Nanobody substitutions against a Flavobacterium papain-like cysteine peptidase

The target is a papain-like cysteine peptidase from Flavobacterium, possibly a single domain: MKRKLKKSLKMFLPYGIVALQEKHKDYKVKKEKEYVFDVIFSLGNACRPAYHLQKHQLRFCANPLDWMMSYSLDTVIHLYQTKFNDFFLDYVEVPQKMDWFTDVKNNVTSIHYPEIGTDNKEFNIKMKNRFEIANKNLIKANKIGFICNRNDDQIAFSDFLKKMGEMYSGEITLIHIKHNEEIDGIRTPIKCSKTKISERLKLIEYEFNDVHENGNDKINNPDFWHGNVRIWNSIVGKIAVRQNFISYLLKSEKV

The starting nanobody, numbered sequentially like the target: EVQLVESGGGLVQAGGSLGLSCSASGLIFSDDLRGWYRQAPGKQREFVARITSGGSAEYADTVKGRFTISRDNAKNTVYLQMNSLKPEDTAVYYCSSLGANGFRYWGQGTLVTVSS

A model of the two together, with the target as the first chain:
């Protein structure tokens, strides 16, 4: 537990300080950023996208899936549609892994929340409340961002975007990080493609070698899960989240 | 611990057919890219086929039209149907799973021998 908490991205700033910092960023954002969203969330498939959002101070609103692993896009759709009502209600412990749990119904793995096993009711209330705030921001947003590193194909992303477009009226952009191990991460430029699913549903795909500069050897590189940080920084550094007073007041708890 | 186990290899005459399967156990991510590679004696391992969780497949040019990859997500199993087999298809066939995080897992391989 303590070792994993030391690797967690903890940014606990008072809301007043965060609001002042974000107001300053909004002014700078209008001059320098390529993507401006009202809200942005990770779609996994694990912690990497949420980590980079938090590192770039773009995670103003927590999502119950931010620090979860191994879930499908269909699981995301189901949990959003059902407002996380069945999230970790039926779970098992992962063998030989302290405080690792798998949601049996939704096929989500948790490694950061021992309270799933010790105080499941409070965990469920917390995550439902967290999504209630996130969902209010999604409903109000004119420009919605999603970001993921996943191996799903364009058909799956198109279906996901269409189903999100049935739930939310804003413009929705999904930024997909596609790992390609055959690309020379040093010499090859980042390949970017843009697909318009509809007038308000867009898919942007960045393809590059997403292995960390120090390699994927967990023993010799505990930061392997960050991916290719230089390229993530260049992509996520182009993103800003526009905050107004009401959006700030709807901010969920920091975790 | 992720483990991939191939089955279905063996001896077959040229022009014949053979089906391979690969089951996975351990923490396999739902969006893992599943695939098949092969290694003939004295040669480097080469790509054969891969498939997304949604069923989109890619094939090496040397097997297009003859091989079909499929997957059963509920069983964590991937299949390779090999038709119109040629002696050049003789190799050890390896199942593979690639995560979006860049980790690739391999099975131990199953031998396919195509006799002329």
């Amino acid at each position: 537990m303590k070792r994993k908490l030391k690797k967690s991205l903890k940014m606990f700033l008072p809301y007043g300080i965060v609001a002042l910092q974000e107001k300053h960023k909004d002014y700078k954002v209008k001059k320098e950023k390529e993507y401006v969203f009202d809200v942005i969330f990770s779609l996994g498939n694990a912690c990497r996208p949420a980590y980079h959002l938090q590192k770039h101070q773009l995670r103003f609103c927590a999502n119950p899936l931010d620090w979860m692993m191994s879930y499908s896009l269909d699981t995301v759709i189901h949990l959003y549609q059902t407002k996380f009502n069945d999230f970790f209600l039926d779970y098992v412990e992962v063998p030989q892994k302290m405080d690792w749990f798998t949601d049996v119904k939704n096929n989500v793995t948790s490694i950061h929340y021992p309270e799933i096993g010790t105080d499941n009711k409070e965990f469920n209330i917390k995550m439902k409340n967290r999504f209630e705030i996130a969902n209010k921001n999604l409903i109000k947003a004119n420009k919605i961002g999603f970001i993921c590193n996943r191996n799903d194909d364009q058909i799956a992303f198109s279906d996901f975007l269409k189903k999100m477009g049935e739930m939310y009226s804003g413009e929705i952009t999904l930024i997909h990080i596609k790992h390609n191990e055959e690309i020379d991460g040093i010499r090859t430029p980042i390949k970017c493609s843009k697909t318009k699913i509809s007038e308000r549903l867009k898919l942007i795909e960045y393809e590059f070698n997403d292995v960390h500069e120090n390699g994927n050897d967990k023993i010799n590189n505990p930061d392997f899960w960050h991916g290719n940080v230089r390229i993530w920084n260049s992509i996520v550094g182009k993103i800003a989240v526009r905050q107004n007073f009401i959006s700030y007041l709807l901010k969920s708890e920091k975790v | 611990e992720v483990q991939l186990v191939e089955s279905g290899g063996g001896l077959v005459q040229a022009g014949g057919s053979l089906g391979l399967s690969c089951s996975a156990s351990g923490l396999i991510f739902s969006d893992d890219l599943r695939g098949w590679y092969r290694q003939a004696p004295g040669k480097q391992r080469e790509f054969v086929a891969r498939i997304t969780s949604g069923g989109s497949a890619e094939y090496a040019d040397t097997v297009k039209g003859r091989f079909t990859i499929s997957r059963d997500n509920a069983k964590n199993t991937v299949y390779l149907q090999m038709n119109s087999l040629k002696p050049e298809d003789t190799a050890v066939y390896y199942c593979s799973s690639l995560g979006a995080n860049g980790f690739r897992y391999w099975g131990q391989g199953t031998l396919v021998t195509v006799s002329s």

All structures and binding outcomes here are computed predictions, not measurements.

The first variant is S56V+R104K. The binder's S56, in CDR2, hydrogen bonds to the target's D153, while R104, in CDR3, forms a salt bridge with the target's E181. It ranks far worse than the starting design, and no reliable pose emerges. Valine cannot donate the serine's hydrogen bond and lysine is shorter than arginine, but their effects cannot be separated.

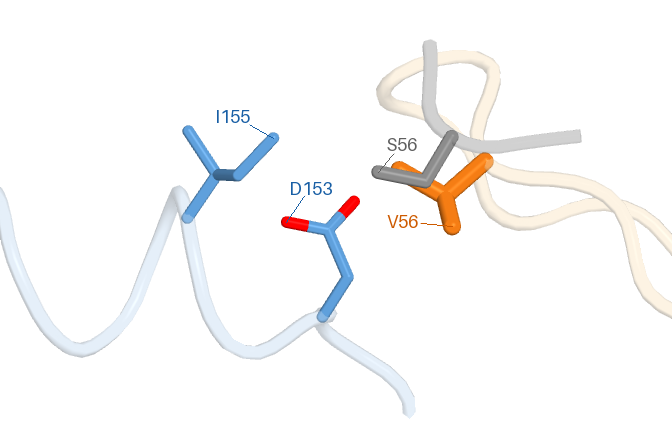
S56V near the target's D153 and I155, with the old side chain gray, the new one orange and target residues blue. Throughout, dashed lines are the polar contacts of just the one model drawn; the text goes by what most predictions agree on, which may be fewer bonds.

In S53R+G102K, CDR2's S53 only grazes the target's D152, and the backbone of CDR3's G102 hydrogen bonds to the target's N216. This is a far poorer predicted binder. R53 finds no lasting partner. K102 keeps the backbone bond and reaches the target's N149, N151 and H179, but its neighbors A100 and N101 lose contacts. The long lysine may displace the loop around it.

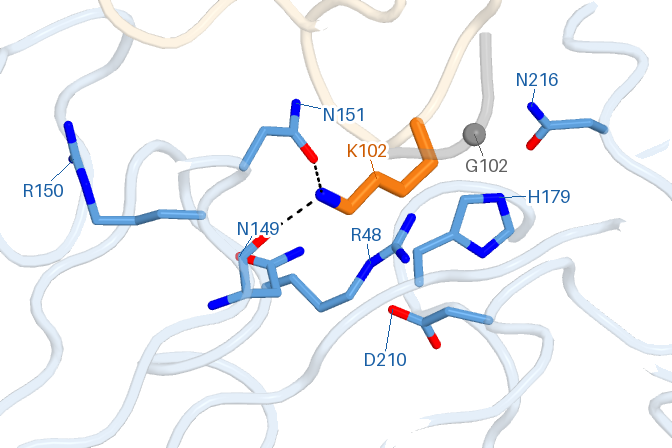
G102K with the target's N149, N151, H179 and N216.

F29T+N101A replaces a CDR1 ring lying against the target's N45, M69 and S70, and a CDR3 residue whose backbone bonds to the target's N216. The variant ranks worse. T29 only brushes N45 and S70, and the backbone of A101 bonds to the target's R48 instead. Threonine is probably too small to cover the ring's patch, though the CDR3 change may contribute.

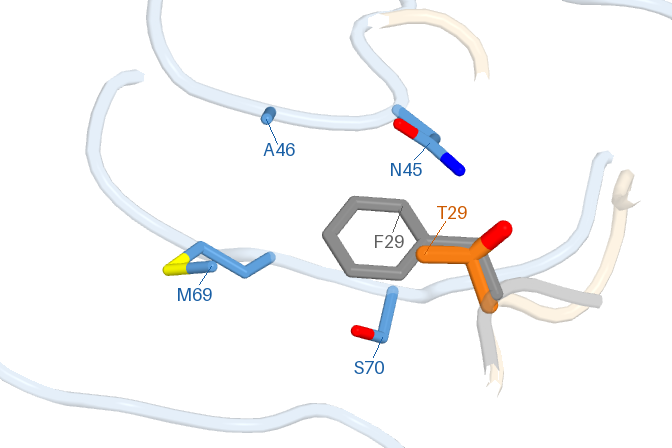
F29T beside the target's N45, M69 and S70.

G55P+S56Y alters two CDR2 residues at the target's D153, which G55 skims and S56 hydrogen bonds to. The ranking is about the same, so the starting design stays. P55 remains marginal, Y56 rests against D153 without the hydrogen bond, and the binder's S53 gains a bond to the target's D152. The serine's bond at 56 appears dispensable.

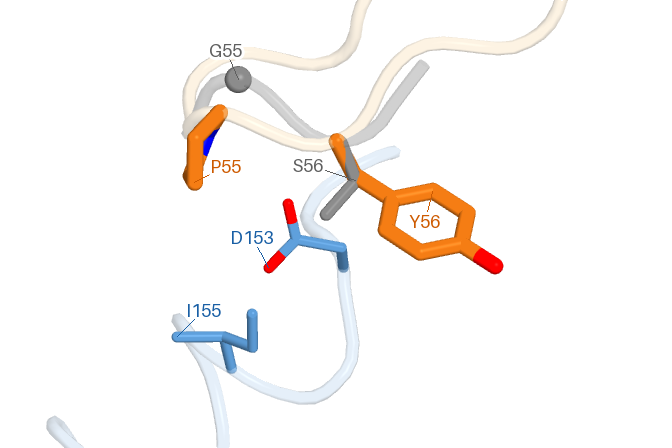
G55P+S56Y near the target's D153 and I155.

G99F+R104K changes CDR3, where G99 lies lightly against the target's N151 and H179 and R104 pairs with the target's E181. The result ranks far worse and has no dependable pose. A ring may not fit where glycine sat. R104K has now appeared in two such variants, which casts suspicion on it without isolating it.

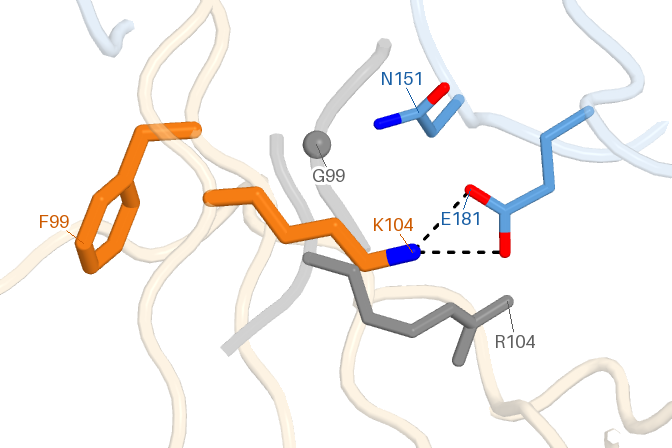
G99F+R104K with the target's N151 and E181.

Next comes D31P+A100G. CDR1's D31 hydrogen bonds to the target's N45 and the backbone of N151, and sits near the like-charged D152. Both D31 and CDR3's A100 lean on the target's R150. The pair makes a far poorer predicted binder, with no settled placement. Proline cannot reproduce the aspartate's polar contacts and restricts the backbone, a plausible cause, although A100G also removes a methyl group.

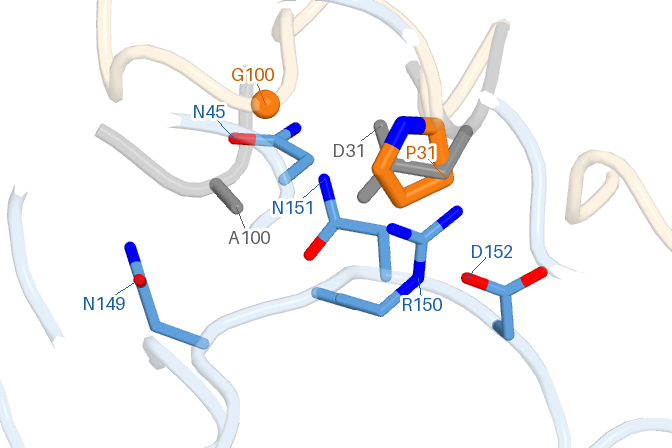
D31P+A100G, overlaid on the earlier design's pose, by the target's N45, R150 and N151.

E58K+G102P reverses the charge of a CDR2 residue with no steady partner and replaces the glycine whose backbone bonds to the target's N216. It ranks far worse. The nanobody docks differently, with K58 against the target's M98 and P102 against the target's W100. Proline lacks an amide hydrogen and limits how a loop bends, so it may be incompatible with the original CDR3 arrangement.

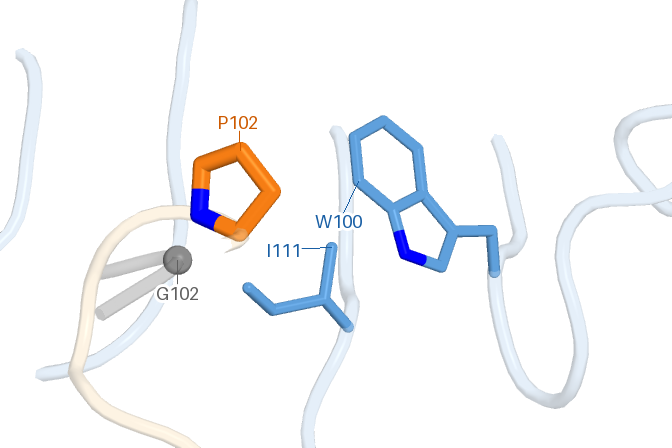
G102P near the target's W100 and I111, with the old binder overlaid on the new pose.

S30H+D32T falls within CDR1. S30 touches the target's S72 and hydrogen bonds to its backbone, while D32 has only slight contact with the target's N151. This variant ranks far worse, and its pose is uncertain. The contacts do not explain why, though a change in the loop's shape is possible.

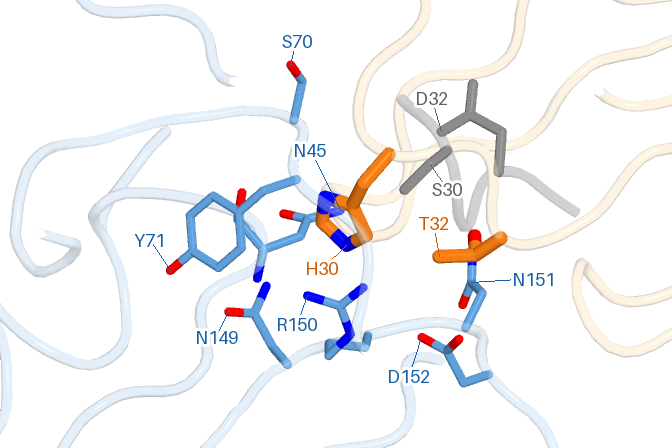
S30H+D32T, overlaid on the earlier design's pose, near the target's S70, Y71 and N151.

D31Y+G55N replaces the aspartate bonded to the target's N45 and N151, along with the glycine at the edge of the target's D153. Again the variant is a far poorer predicted binder without a trustworthy pose. Tyrosine removes the charge clash with the target's D152 but may be too bulky here. Both variants lacking D31 fare badly, suggesting that its contacts matter, though each carries a second substitution.

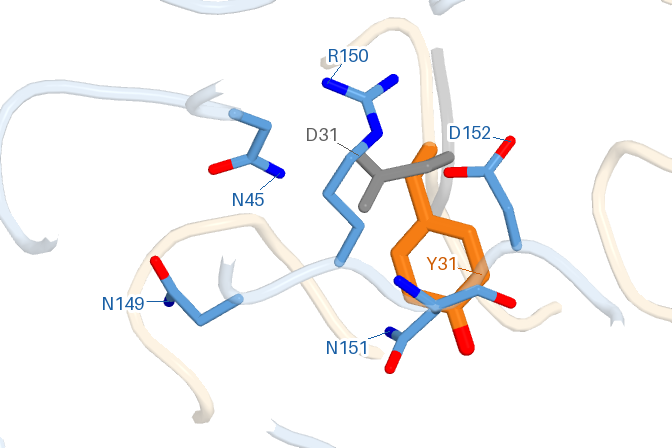
D31Y, overlaid on the earlier design's pose, among the target's N45, R150, N151 and D152.

S30Y+F103E changes the serine bonded to the backbone of the target's S72 and a CDR3 ring set against the target's N216, K218 and F224. The ranking is essentially unchanged, and neither substitution is kept. Y30 touches S72 without the hydrogen bond, while E103 forms a salt bridge with K218 and still meets F224. The new charge pair may offset the lost contacts, and position 30 can evidently hold a large ring.

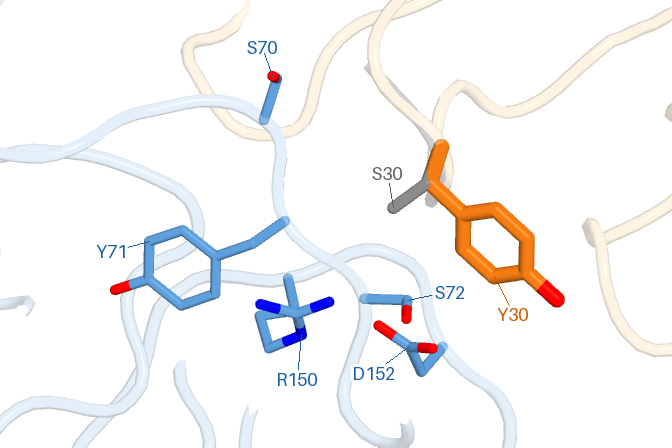
S30Y beside the target's S70, Y71 and S72.

S56A+G102S removes the hydroxyl bonded to the target's D153 and adds one to the glycine whose backbone bonds to the target's N216. It ranks better and becomes the best design so far. A56 still touches D153. S102 keeps the N216 bond, adds hydrogen bonds to the target's R48 and the backbone of D210, and nestles against H179 and V211. Elsewhere, the binder's S30 and G99 gain bonds to the target's S70 and N45 respectively, while A100 leaves the target's R150 and F103 leaves F224. A small polar side chain seems to suit this site in a way lysine and proline may not, although S56A could share the credit.

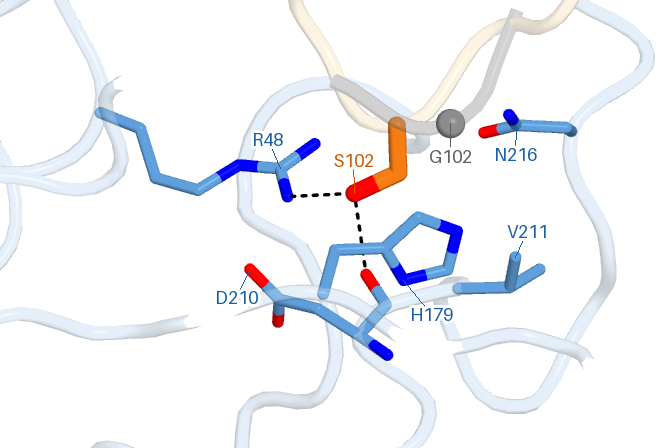
G102S among the target's R48, H179, D210, V211 and N216.

On that background comes G55K+A100G. G55 now has no steady target contact, and A100 only brushes the target's N45 and A46. This variant is a better predicted binder, and both substitutions are carried forward. K55 has no steady partner either, G100 skims N45, and S102 loses its contact with the target's V211, so the contacts do not explain the gain. Lysine might complement the target's nearby acidic loop from a distance, or glycine might relax CDR3. The result also suggests that D31P was the greater burden in D31P+A100G, though the background differs.

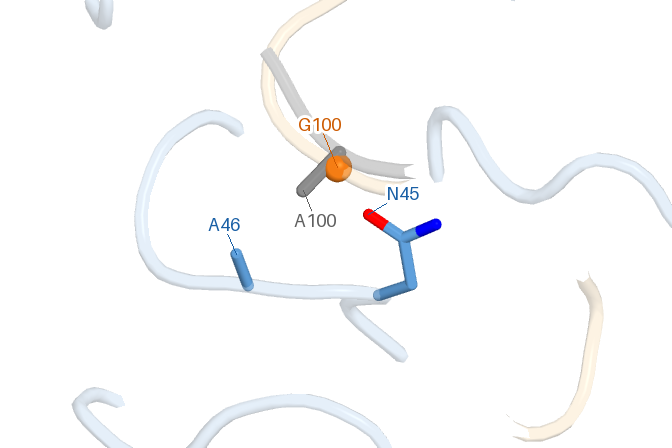
A100G next to the target's N45 and A46.

S53V+N101D is made on this new best design so far. S53 grazes the target's D152, while N101 lies against the target's F224 and W225 and bonds through its backbone to R48. The variant ranks far worse. V53 has no steady contact, and D101 keeps the asparagine's partners. The binder gains contacts with the target's K178 and E182, but S30, G99 and S102 each lose a hydrogen bond. A charge against two aromatic rings may be costly and shift the binder, though S53V could also be responsible.

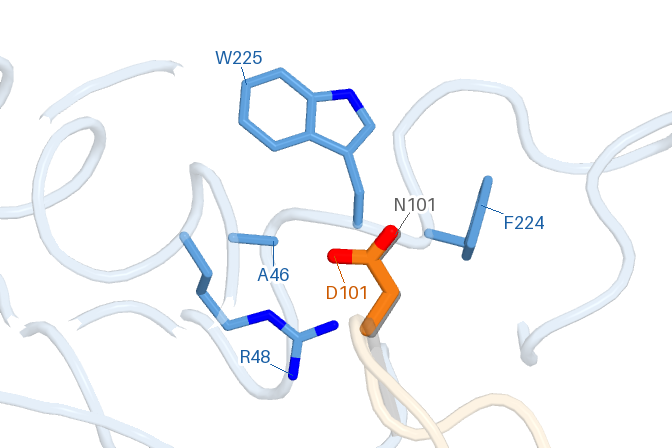
N101D with the target's R48, F224 and W225.

F29L+G54R replaces the ring on the target's N45, M69 and S70 and a CDR2 glycine just touching the target's D153. Against the best design so far, it is a far poorer predicted binder. L29 retains only S70. R54 meets the target's A156 and forms a salt bridge with D159, but the binder's S30 and G99 lose backbone bonds to S70 and N45. As with threonine, a smaller residue at 29 seems to leave the patch underfilled, although the arginine may also pull the binder out of place.

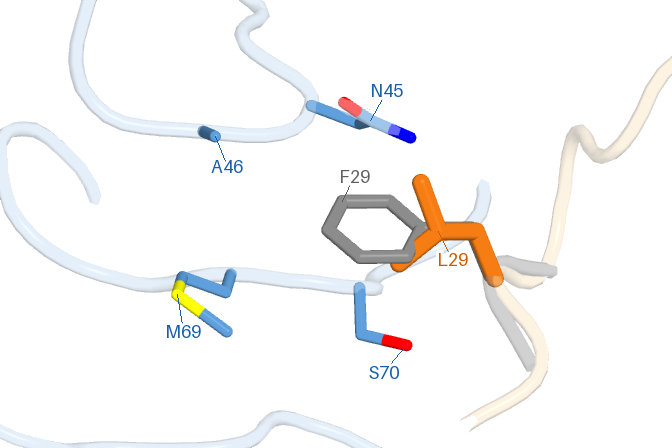
F29L beside the target's N45, M69 and S70.

The overall best design is G55K+S56A+A100G+G102S, which ranks far better than the start and has a confidently predicted interface: EVQLVESGGGLVQAGGSLGLSCSASGLIFSDDLRGWYRQAPGKQREFVARITSGKAAEYADTVKGRFTISRDNAKNTVYLQMNSLKPEDTAVYYCSSLGGNSFRYWGQGTLVTVSS

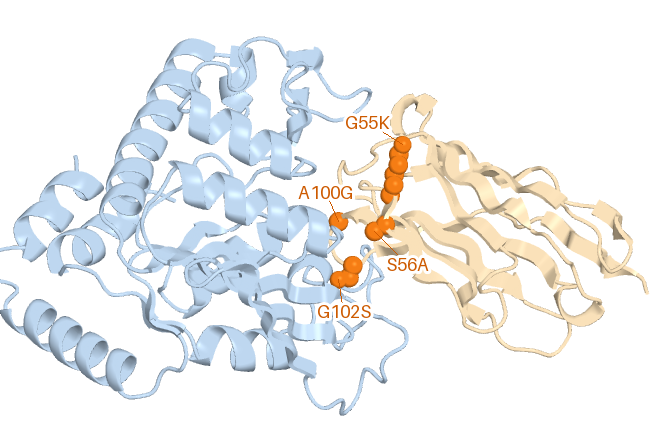
The whole final complex, with the target pale blue, the binder pale orange and side chains that differ from the start as orange spheres.

The predictions favor a binder that grips this target's loops through CDR1 and CDR3, though paired substitutions leave each individual preference an inference. In CDR1, they favor an aromatic ring at 29 over the target's N45, M69 and S70, and aspartate at 31 bonding to N45 and N151. Serine at 30 bonds to the target's backbone from S70 to S72, although tyrosine was tolerated on the starting design.

In CDR3, they favor glycines at 99 and 100, neutral asparagine at 101 against the target's F224 and W225, and a small hydrogen-bonding serine at 102 reaching R48, D210 and N216. Position 103 accepts phenylalanine or, on the starting design, glutamate beside the target's K218, and arginine at 104 pairs with E181. CDR2 meets the target's D153 through T52 and is more permissive at 55 and 56, where lysine and alanine are retained.

The predictions argue against shrinking the binder's F29, replacing D31 or R104, adding bulk at 99, introducing a negative charge at 101, or placing lysine or proline at 102. They also give little reward for new peripheral salt bridges when the central hydrogen bonds are lost.